Mutating an antibody Fv against a DUF2913 family protein

The target was a DUF2913 family protein from the Klebsiella/Raoultella group.

Target sequence: MNNSRPDINHQQKMADTEHFLWCALIALHLSRIDGKTPSPLMEHIFLQNWLVTAKKQRRFPQTVAKDIDYLIQLSRDLGPSAKLGQRLDTLWKTSIIRPQEDSPLSRLTRVIRILKCQGWSDITLKQRSWTAVKHVDINTEAPAIFILGIDLVECFSDAGDLTKSMDILSTGDADILFNAFKTEGLTIKMHPKKQSYFTIEN

Starting heavy chain (HC) and light chain (LC), each numbered sequentially: VH: QVQLVESGGGVVQPGRSLRLSCAASGFTFEFYRMHWVRQAPGKGLEWVALIRENERKKYYSDSVKGRFTISRDNSKNTLYLQLKSLRPDDTAVYYCVGRLPFSDFYGITHWGQGTLVTVSS VL: DIQMTQSPSSLSASIGDRVTITCRASRHIDDDLNWYQHKPGRAPKLLIYEASYSAAGVPSRFSGSGSGTDFTFTISSLQPEDFATYYCQQDYSNPSAFGGGTKVDIK

The two are predicted to dock like this:
């Protein structure tokens, strides 16, 4: 793969790493649900085998190959003391943090993460789907935050500054939504006419 | 919230010893490889020593090998540097550096503020 | 041990200029080269890792290229906040090593 050059390839490398880490955590979660990993030793063996298999099968792009090799070697060097499950969780949480720690875009990303930890879904919509949402009952079983995908491009600068106010749609508890935004220092206001619509103020 | 705080610097005569400490907080210390880097007055950065996630493997620059000892206590989130047989050319600001070895491309490197060691007769 | 030769040791430039700094390793180090920015009174800041990847939050005007023994760091359009000393660092083998640094001054 010869796409490791210019800035586009950097963002792809970041996305590949986040995907790899997420897949590892999902595999661990499923093994716990199946009762296969009730102890730290069993988790270590499961994750070590999962990593070795992922490498042999070339399940992930070359951009994460060094990361997979590092984790395999660490698991062999330290055994269960490597704390692979905790390490994967920490790495994944770190990988989804916006590179500019204090930009409005990074704050929004952390708001979405806060909501997801509380059982919410995040849904990015194309314009056609965004328009159609107003004609659909949005009282779904799970709370969700809806974002118009083009607004991530148009309302944020390349540095992640919010240059225009941005609308969002929420089907979840408004108090939870306001608290999440307040925690990250973003101002949000209820839309005066449209129930479930909110505006992130710049 | 991430902090690395160095201490133990001071003024000492040549041939004497010092022990530097670095207290870490706000991150999972045991997942990080820890380094000491120094900068002499008017000079560039010089890598000094590295200790891996555990205490098993340690590495030193040739300028300090045999005189300095790096160590860490993961239960106390603390990195150490024992400086023995100090020379005037060891005069520098010493920085504690933590680096997450996984995913270097995220640029996760933490630096302390430094502690000044002055070796003069 | 691997020696890092950085050039130039200093340069003067105006805002908007393109600045180029080079670094040569005494042995092949693949792409395991980092670039740091250091301002007086502050801790050094990682800008580029693995020769060409930008660290978190680093503006796009900073770029790196090269592999093996010859590496280049470029600021495409110099800004007021970019006046600092820049260092390369090999991360291929232990012991690690920094280049001698390049001080970028306002003209």

Nothing was measured at the bench, and all structures and outcomes here are computed predictions.

Mutant 1 combined HC F31Y, N54D and F102L. In the starting design, the first parent, HC Phe31 lay against target Gln86, Arg87 and Thr90, and HC Asn54 against target Leu78. HC Phe102, in CDR-H3, sat among target Thr17, Phe20, Leu21, Asp67, Leu71 and Leu91. After these mutations, predicted affinity was lower, and the parent was kept. No reliable bound arrangement emerged, so the loss could not be traced to any contact.

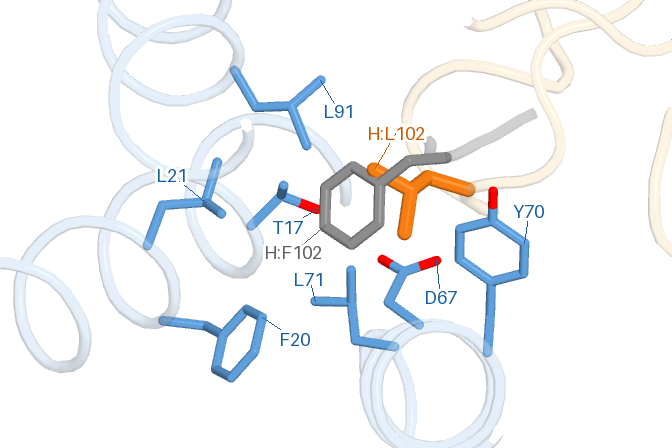
HC F102L near target Phe20, Leu21, Leu71 and Leu91, with the old side chain gray, the new one orange and target residues blue. Throughout, dashed lines are the polar contacts of just the one model drawn; the text counts only contacts that most of the models share.

Mutant 2 was HC Y106D, at a CDR-H3 tyrosine with no lasting target contact. Its predicted binding resembled that of the parent, which was retained. The aspartate only grazed target Arg98, and LC Asp31 lost its salt bridge to target Lys66. HC position 106 seemed to contribute little.

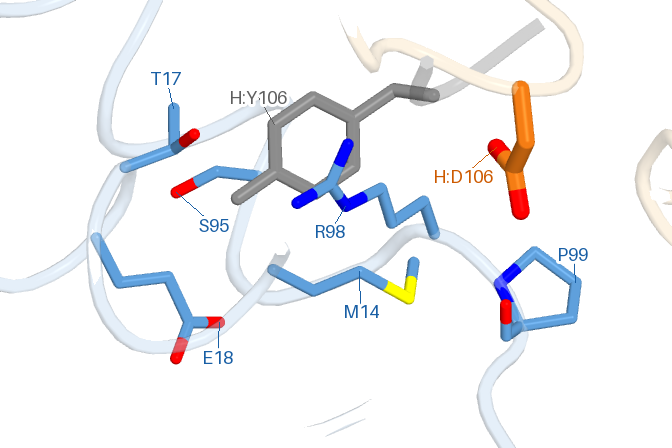
HC Y106D near target Glu18, Ser95 and Arg98.

Mutant 3 carried HC N54D, E55P and I108K. In CDR-H2, Asn54 touched target Leu78 and Glu55 had no consistent partner, while Ile108 in CDR-H3 brushed target Thr94. Introducing these gave tighter predicted binding, and this mutant became the parent. HC Asp54 stayed on target Leu78, HC Lys108 settled against target Thr94, and LC Tyr49 gained contact with target Lys13. The lysine's reach or a proline-stiffened loop may have helped, but their effects were not separated.

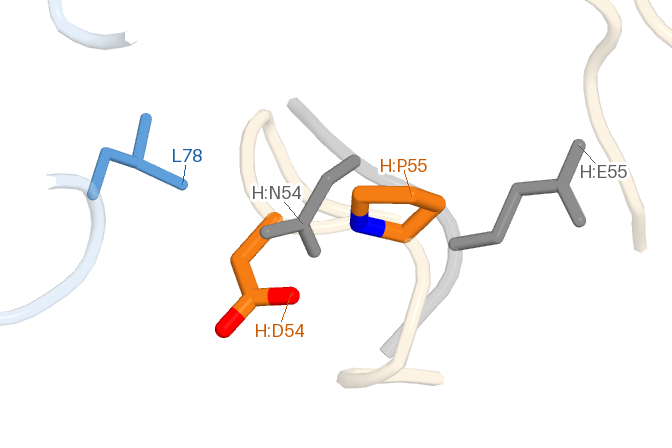
HC N54D and E55P near target Leu78.

Mutant 4 joined HC E53M with LC E50D and S54Q. HC Glu53 hydrogen-bonded to target Tyr70 and rested on target Leu74. In CDR-L2, Glu50 formed a salt bridge with target Lys13, and Ser54 hydrogen-bonded to target His10 through both backbone and side chain. With these changes, computed affinity was far lower, and they were dropped. The complex could not be modelled with confidence. Disturbing polar contacts on both chains at once was a possible cause.

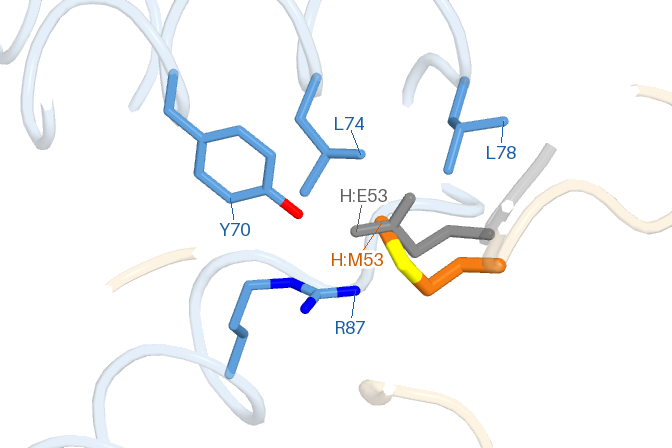
HC E53M near target Tyr70, Leu74, Leu78 and Arg87.

Mutant 5, LC D32S, replaced a CDR-L1 aspartate that paired with target Lys66. Modelled binding was similar to the parent's, and the parent stood. The serine scarcely reached that lysine, and HC Asp54 came close to the like charge of target Asp77. The salt bridge appeared dispensable, perhaps because exposed charges are already well solvated.

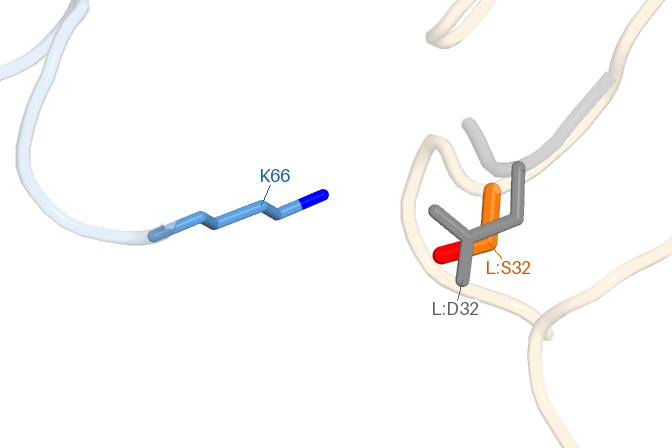
LC D32S beside target Lys66.

Mutant 6 comprised HC E53Y and F105L with LC S54K. HC Glu53 contacted target Tyr70 and Leu74, LC Ser54 bonded to target His10, and HC Phe105 had no stable contact in this parent. Making these mutations gave much looser predicted binding, so none was kept. No dependable complex was available to explain why. As in mutant 4, HC Glu53 and LC Ser54 had both been replaced, casting suspicion on either.

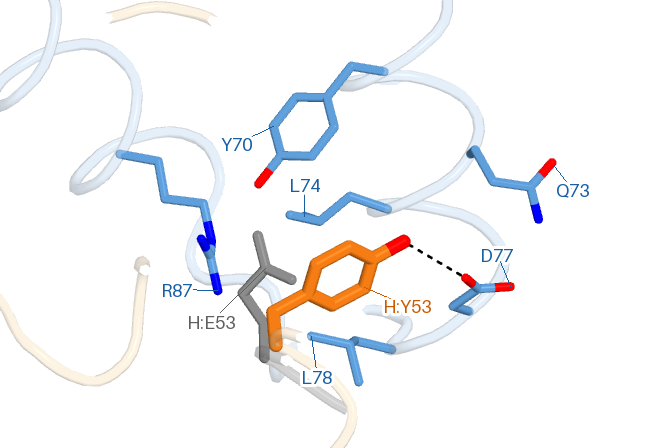
HC E53Y near target Tyr70, Leu74 and Asp77.

Mutant 7 paired HC R33W with HC D104L. Arg33, in CDR-H1, lightly touched target Tyr70, and Asp104, in CDR-H3, skimmed target Met14, Thr17 and Ser95. After both mutations, predicted affinity was higher, and this became the parent. HC Trp33 lay against target Tyr70, and HC Leu104 against target Met14 and Thr17. HC Phe102 also reached target Tyr70, although HC Ser103 lost its hydrogen bonds to target Asp67. Exchanging poorly engaged charges for nonpolar contact probably suited these aromatic and aliphatic partners, though neither mutation was tested alone.

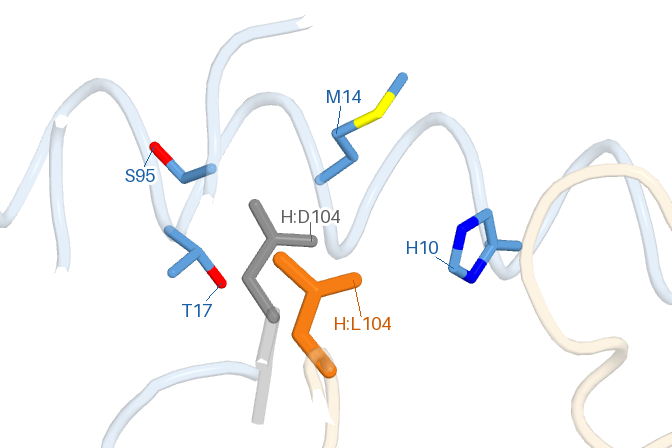
HC D104L near target Met14, Thr17 and Ser95.

Mutant 8 contained HC R52Y and E53Y with LC S52M. HC Arg52 made only glancing contact with target Tyr70, whereas HC Glu53 hydrogen-bonded to it and also touched target Leu74. LC Ser52 had no regular partner. Predicted binding trailed far behind that of the parent, which was kept. The binding geometry was too uncertain to interpret. HC Glu53 was the only position shared with mutants 4 and 6, suggesting, without proving, that its polar side chain mattered.

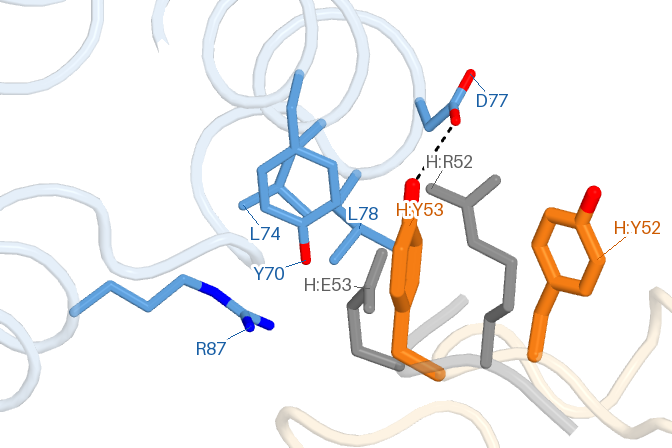
HC E53Y and R52Y near target Tyr70, Leu74 and Asp77.

Mutant 9 was HC F102L with LC S54T. HC Phe102 occupied the largely hydrophobic patch around target Leu21, Tyr70, Leu71 and Leu91. LC Ser54 touched target Pro6 and made a backbone hydrogen bond to target His10. Introducing the pair left predicted binding about steady, and the parent remained. HC Leu102 kept only target Asp67, Tyr70 and Leu91, and LC Thr54 made marginal contact. Gains elsewhere, including a restored backbone hydrogen bond from HC Ser103 to target Asp67, may have compensated.

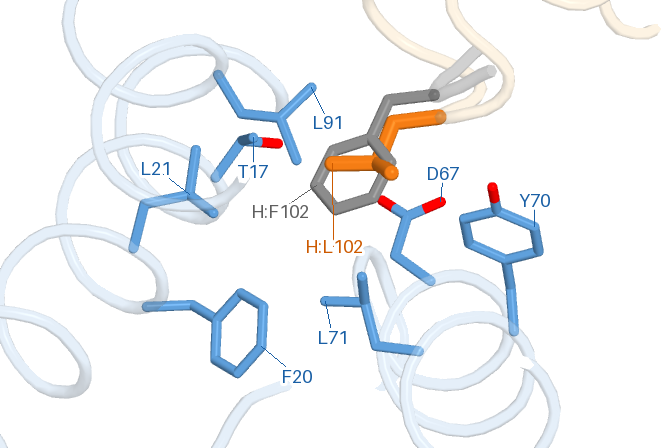
HC F102L near target Asp67, Tyr70, Leu71 and Leu91.

Mutant 10, HC F31D, changed the CDR-H1 ring lying across target Gln86, Arg87 and Thr90. After this mutation, computed affinity was far lower, and it was discarded. The aspartate formed a salt bridge with target Arg87 but lost the ring's other partners. A charge pair apparently could not replace broad aromatic packing here.

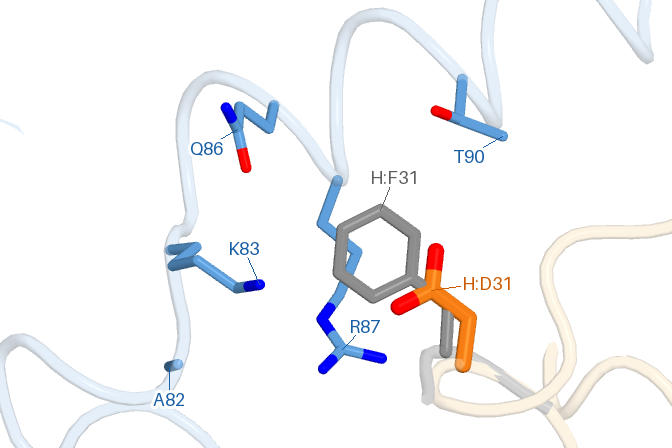
HC F31D near target Gln86, Arg87 and Thr90.

Mutant 11, HC L104A, shortened the leucine resting on target Met14 and Thr17. Its predicted binding far surpassed the parent's, and it became the new parent. The alanine sat against target Lys13 and Met14. HC Phe105 gained contact with target Met14, LC Tyr49 with target His10, and LC Tyr53 with target Lys13, while LC backbone hydrogen bonds to target His10 were lost. A small nonpolar side chain probably let the surrounding rings approach this helix more closely than leucine had.

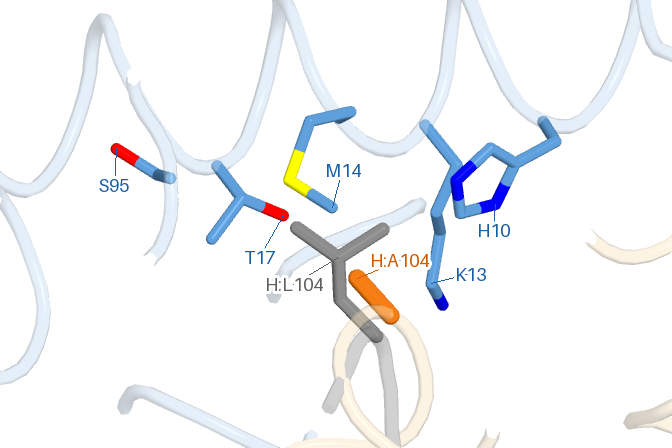
HC L104A near target Lys13, Met14 and Thr17.

Mutant 12 was LC Y49K. This framework tyrosine hydrogen-bonded to target His10 and leaned on both it and target Lys13. Putting lysine there gave much looser modelled binding, and the parent was kept. The new residue held on to target His10, but both it and LC Tyr53 lost contact with target Lys13. Removing the ring and placing a positive charge near another lysine were plausible causes.

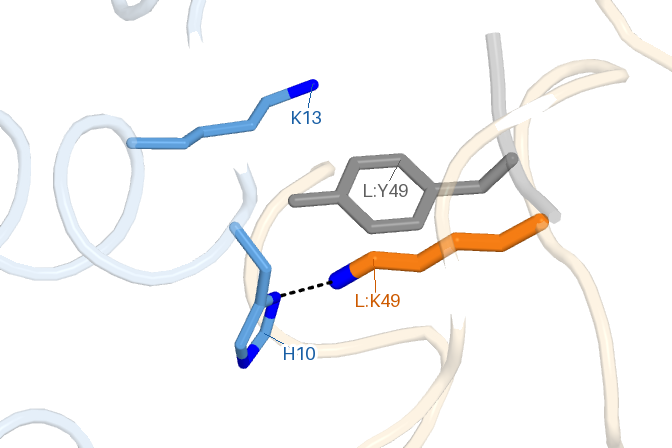
LC Y49K beside target His10 and Lys13.

Mutant 13 combined HC F31Y and LC D31Y. HC Phe31 covered target Lys83, Gln86, Arg87 and Thr90, and LC Asp31 paired with target Lys66. After these mutations, predicted affinity was about the same, and neither was adopted. HC Tyr31 retained the ring's contacts except target Lys83, while LC Tyr31 found no steady partner. Either aromatic residue seemed adequate at HC position 31, and a salt bridge to target Lys66 again looked expendable.

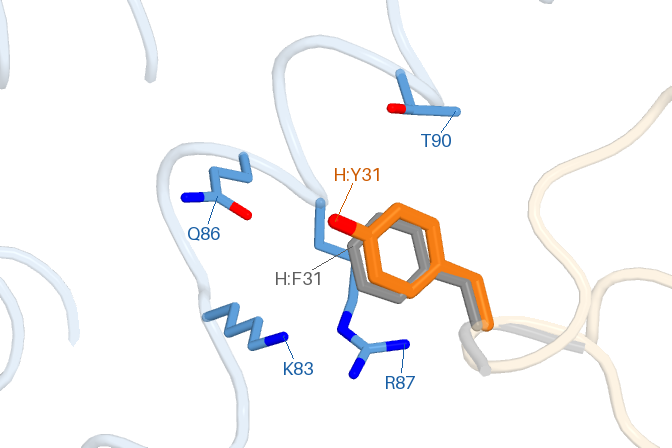
HC F31Y near target Lys83, Gln86, Arg87 and Thr90.

Mutant 14 brought together HC F102Y with LC E50A and S54H. HC Phe102 sat in its hydrophobic patch, LC Glu50 paired with target Lys13, and LC Ser54 touched target Pro6. Predicted binding fell short of the parent's, and the mutant was set aside. HC Tyr102 lost target Thr17 and Leu21, and neither new LC residue kept a lasting contact. The missing salt bridge or a hydroxyl in nonpolar surroundings may have outweighed new polar contacts, including one between HC Glu53 and target Arg87.

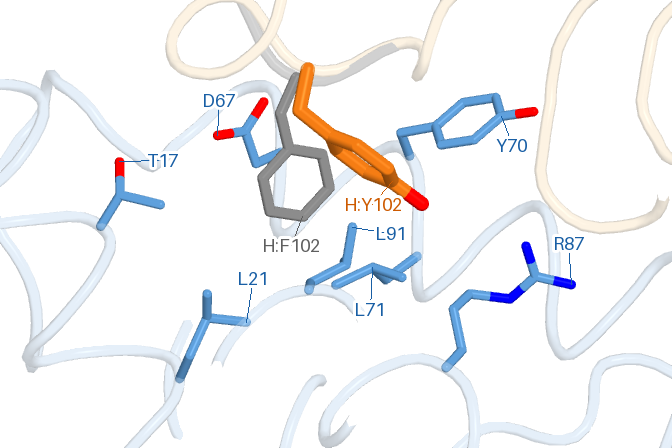
HC F102Y near target Thr17, Leu21, Tyr70 and Leu91.

The best design was mutant 11, predicted to bind far better than the start, with a confidently modelled interface. It carried HC R33W, N54D, E55P, D104A and I108K, with the LC unchanged.

Final sequences: VH: QVQLVESGGGVVQPGRSLRLSCAASGFTFEFYWMHWVRQAPGKGLEWVALIREDPRKKYYSDSVKGRFTISRDNSKNTLYLQLKSLRPDDTAVYYCVGRLPFSAFYGKTHWGQGTLVTVSS VL: DIQMTQSPSSLSASIGDRVTITCRASRHIDDDLNWYQHKPGRAPKLLIYEASYSAAGVPSRFSGSGSGTDFTFTISSLQPEDFATYYCQQDYSNPSAFGGGTKVDIK

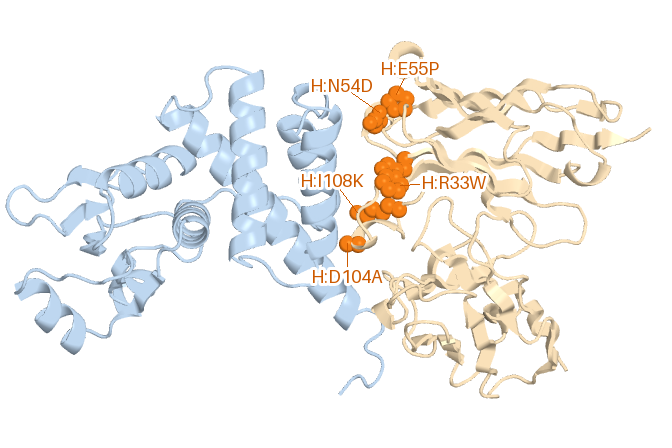
The whole final complex, with the target pale blue, the binder pale orange and side chains that differ from the start as orange spheres.

Overall, the predictions favored nonpolar packing against the target's helices: an aromatic ring at HC 31 over target Gln86, Arg87 and Thr90, phenylalanine or leucine at HC 102 near target Tyr70 and Leu91, and tyrosine at LC 49 against target His10 and Lys13. The clearest gain came from a small alanine at HC 104, beside target Met14. HC Trp33 on target Tyr70 and HC Lys108 on target Thr94 were favored only as parts of combinations. Combined mutations likewise argued for keeping HC Glu53 for target Tyr70 and LC Glu50 for target Lys13, whereas individual salt bridges to target Lys66 mattered little. The predictions disfavored aspartate at HC 31, lysine at LC 49, bulk at HC 104 and, less certainly, large uncharged residues at HC 53.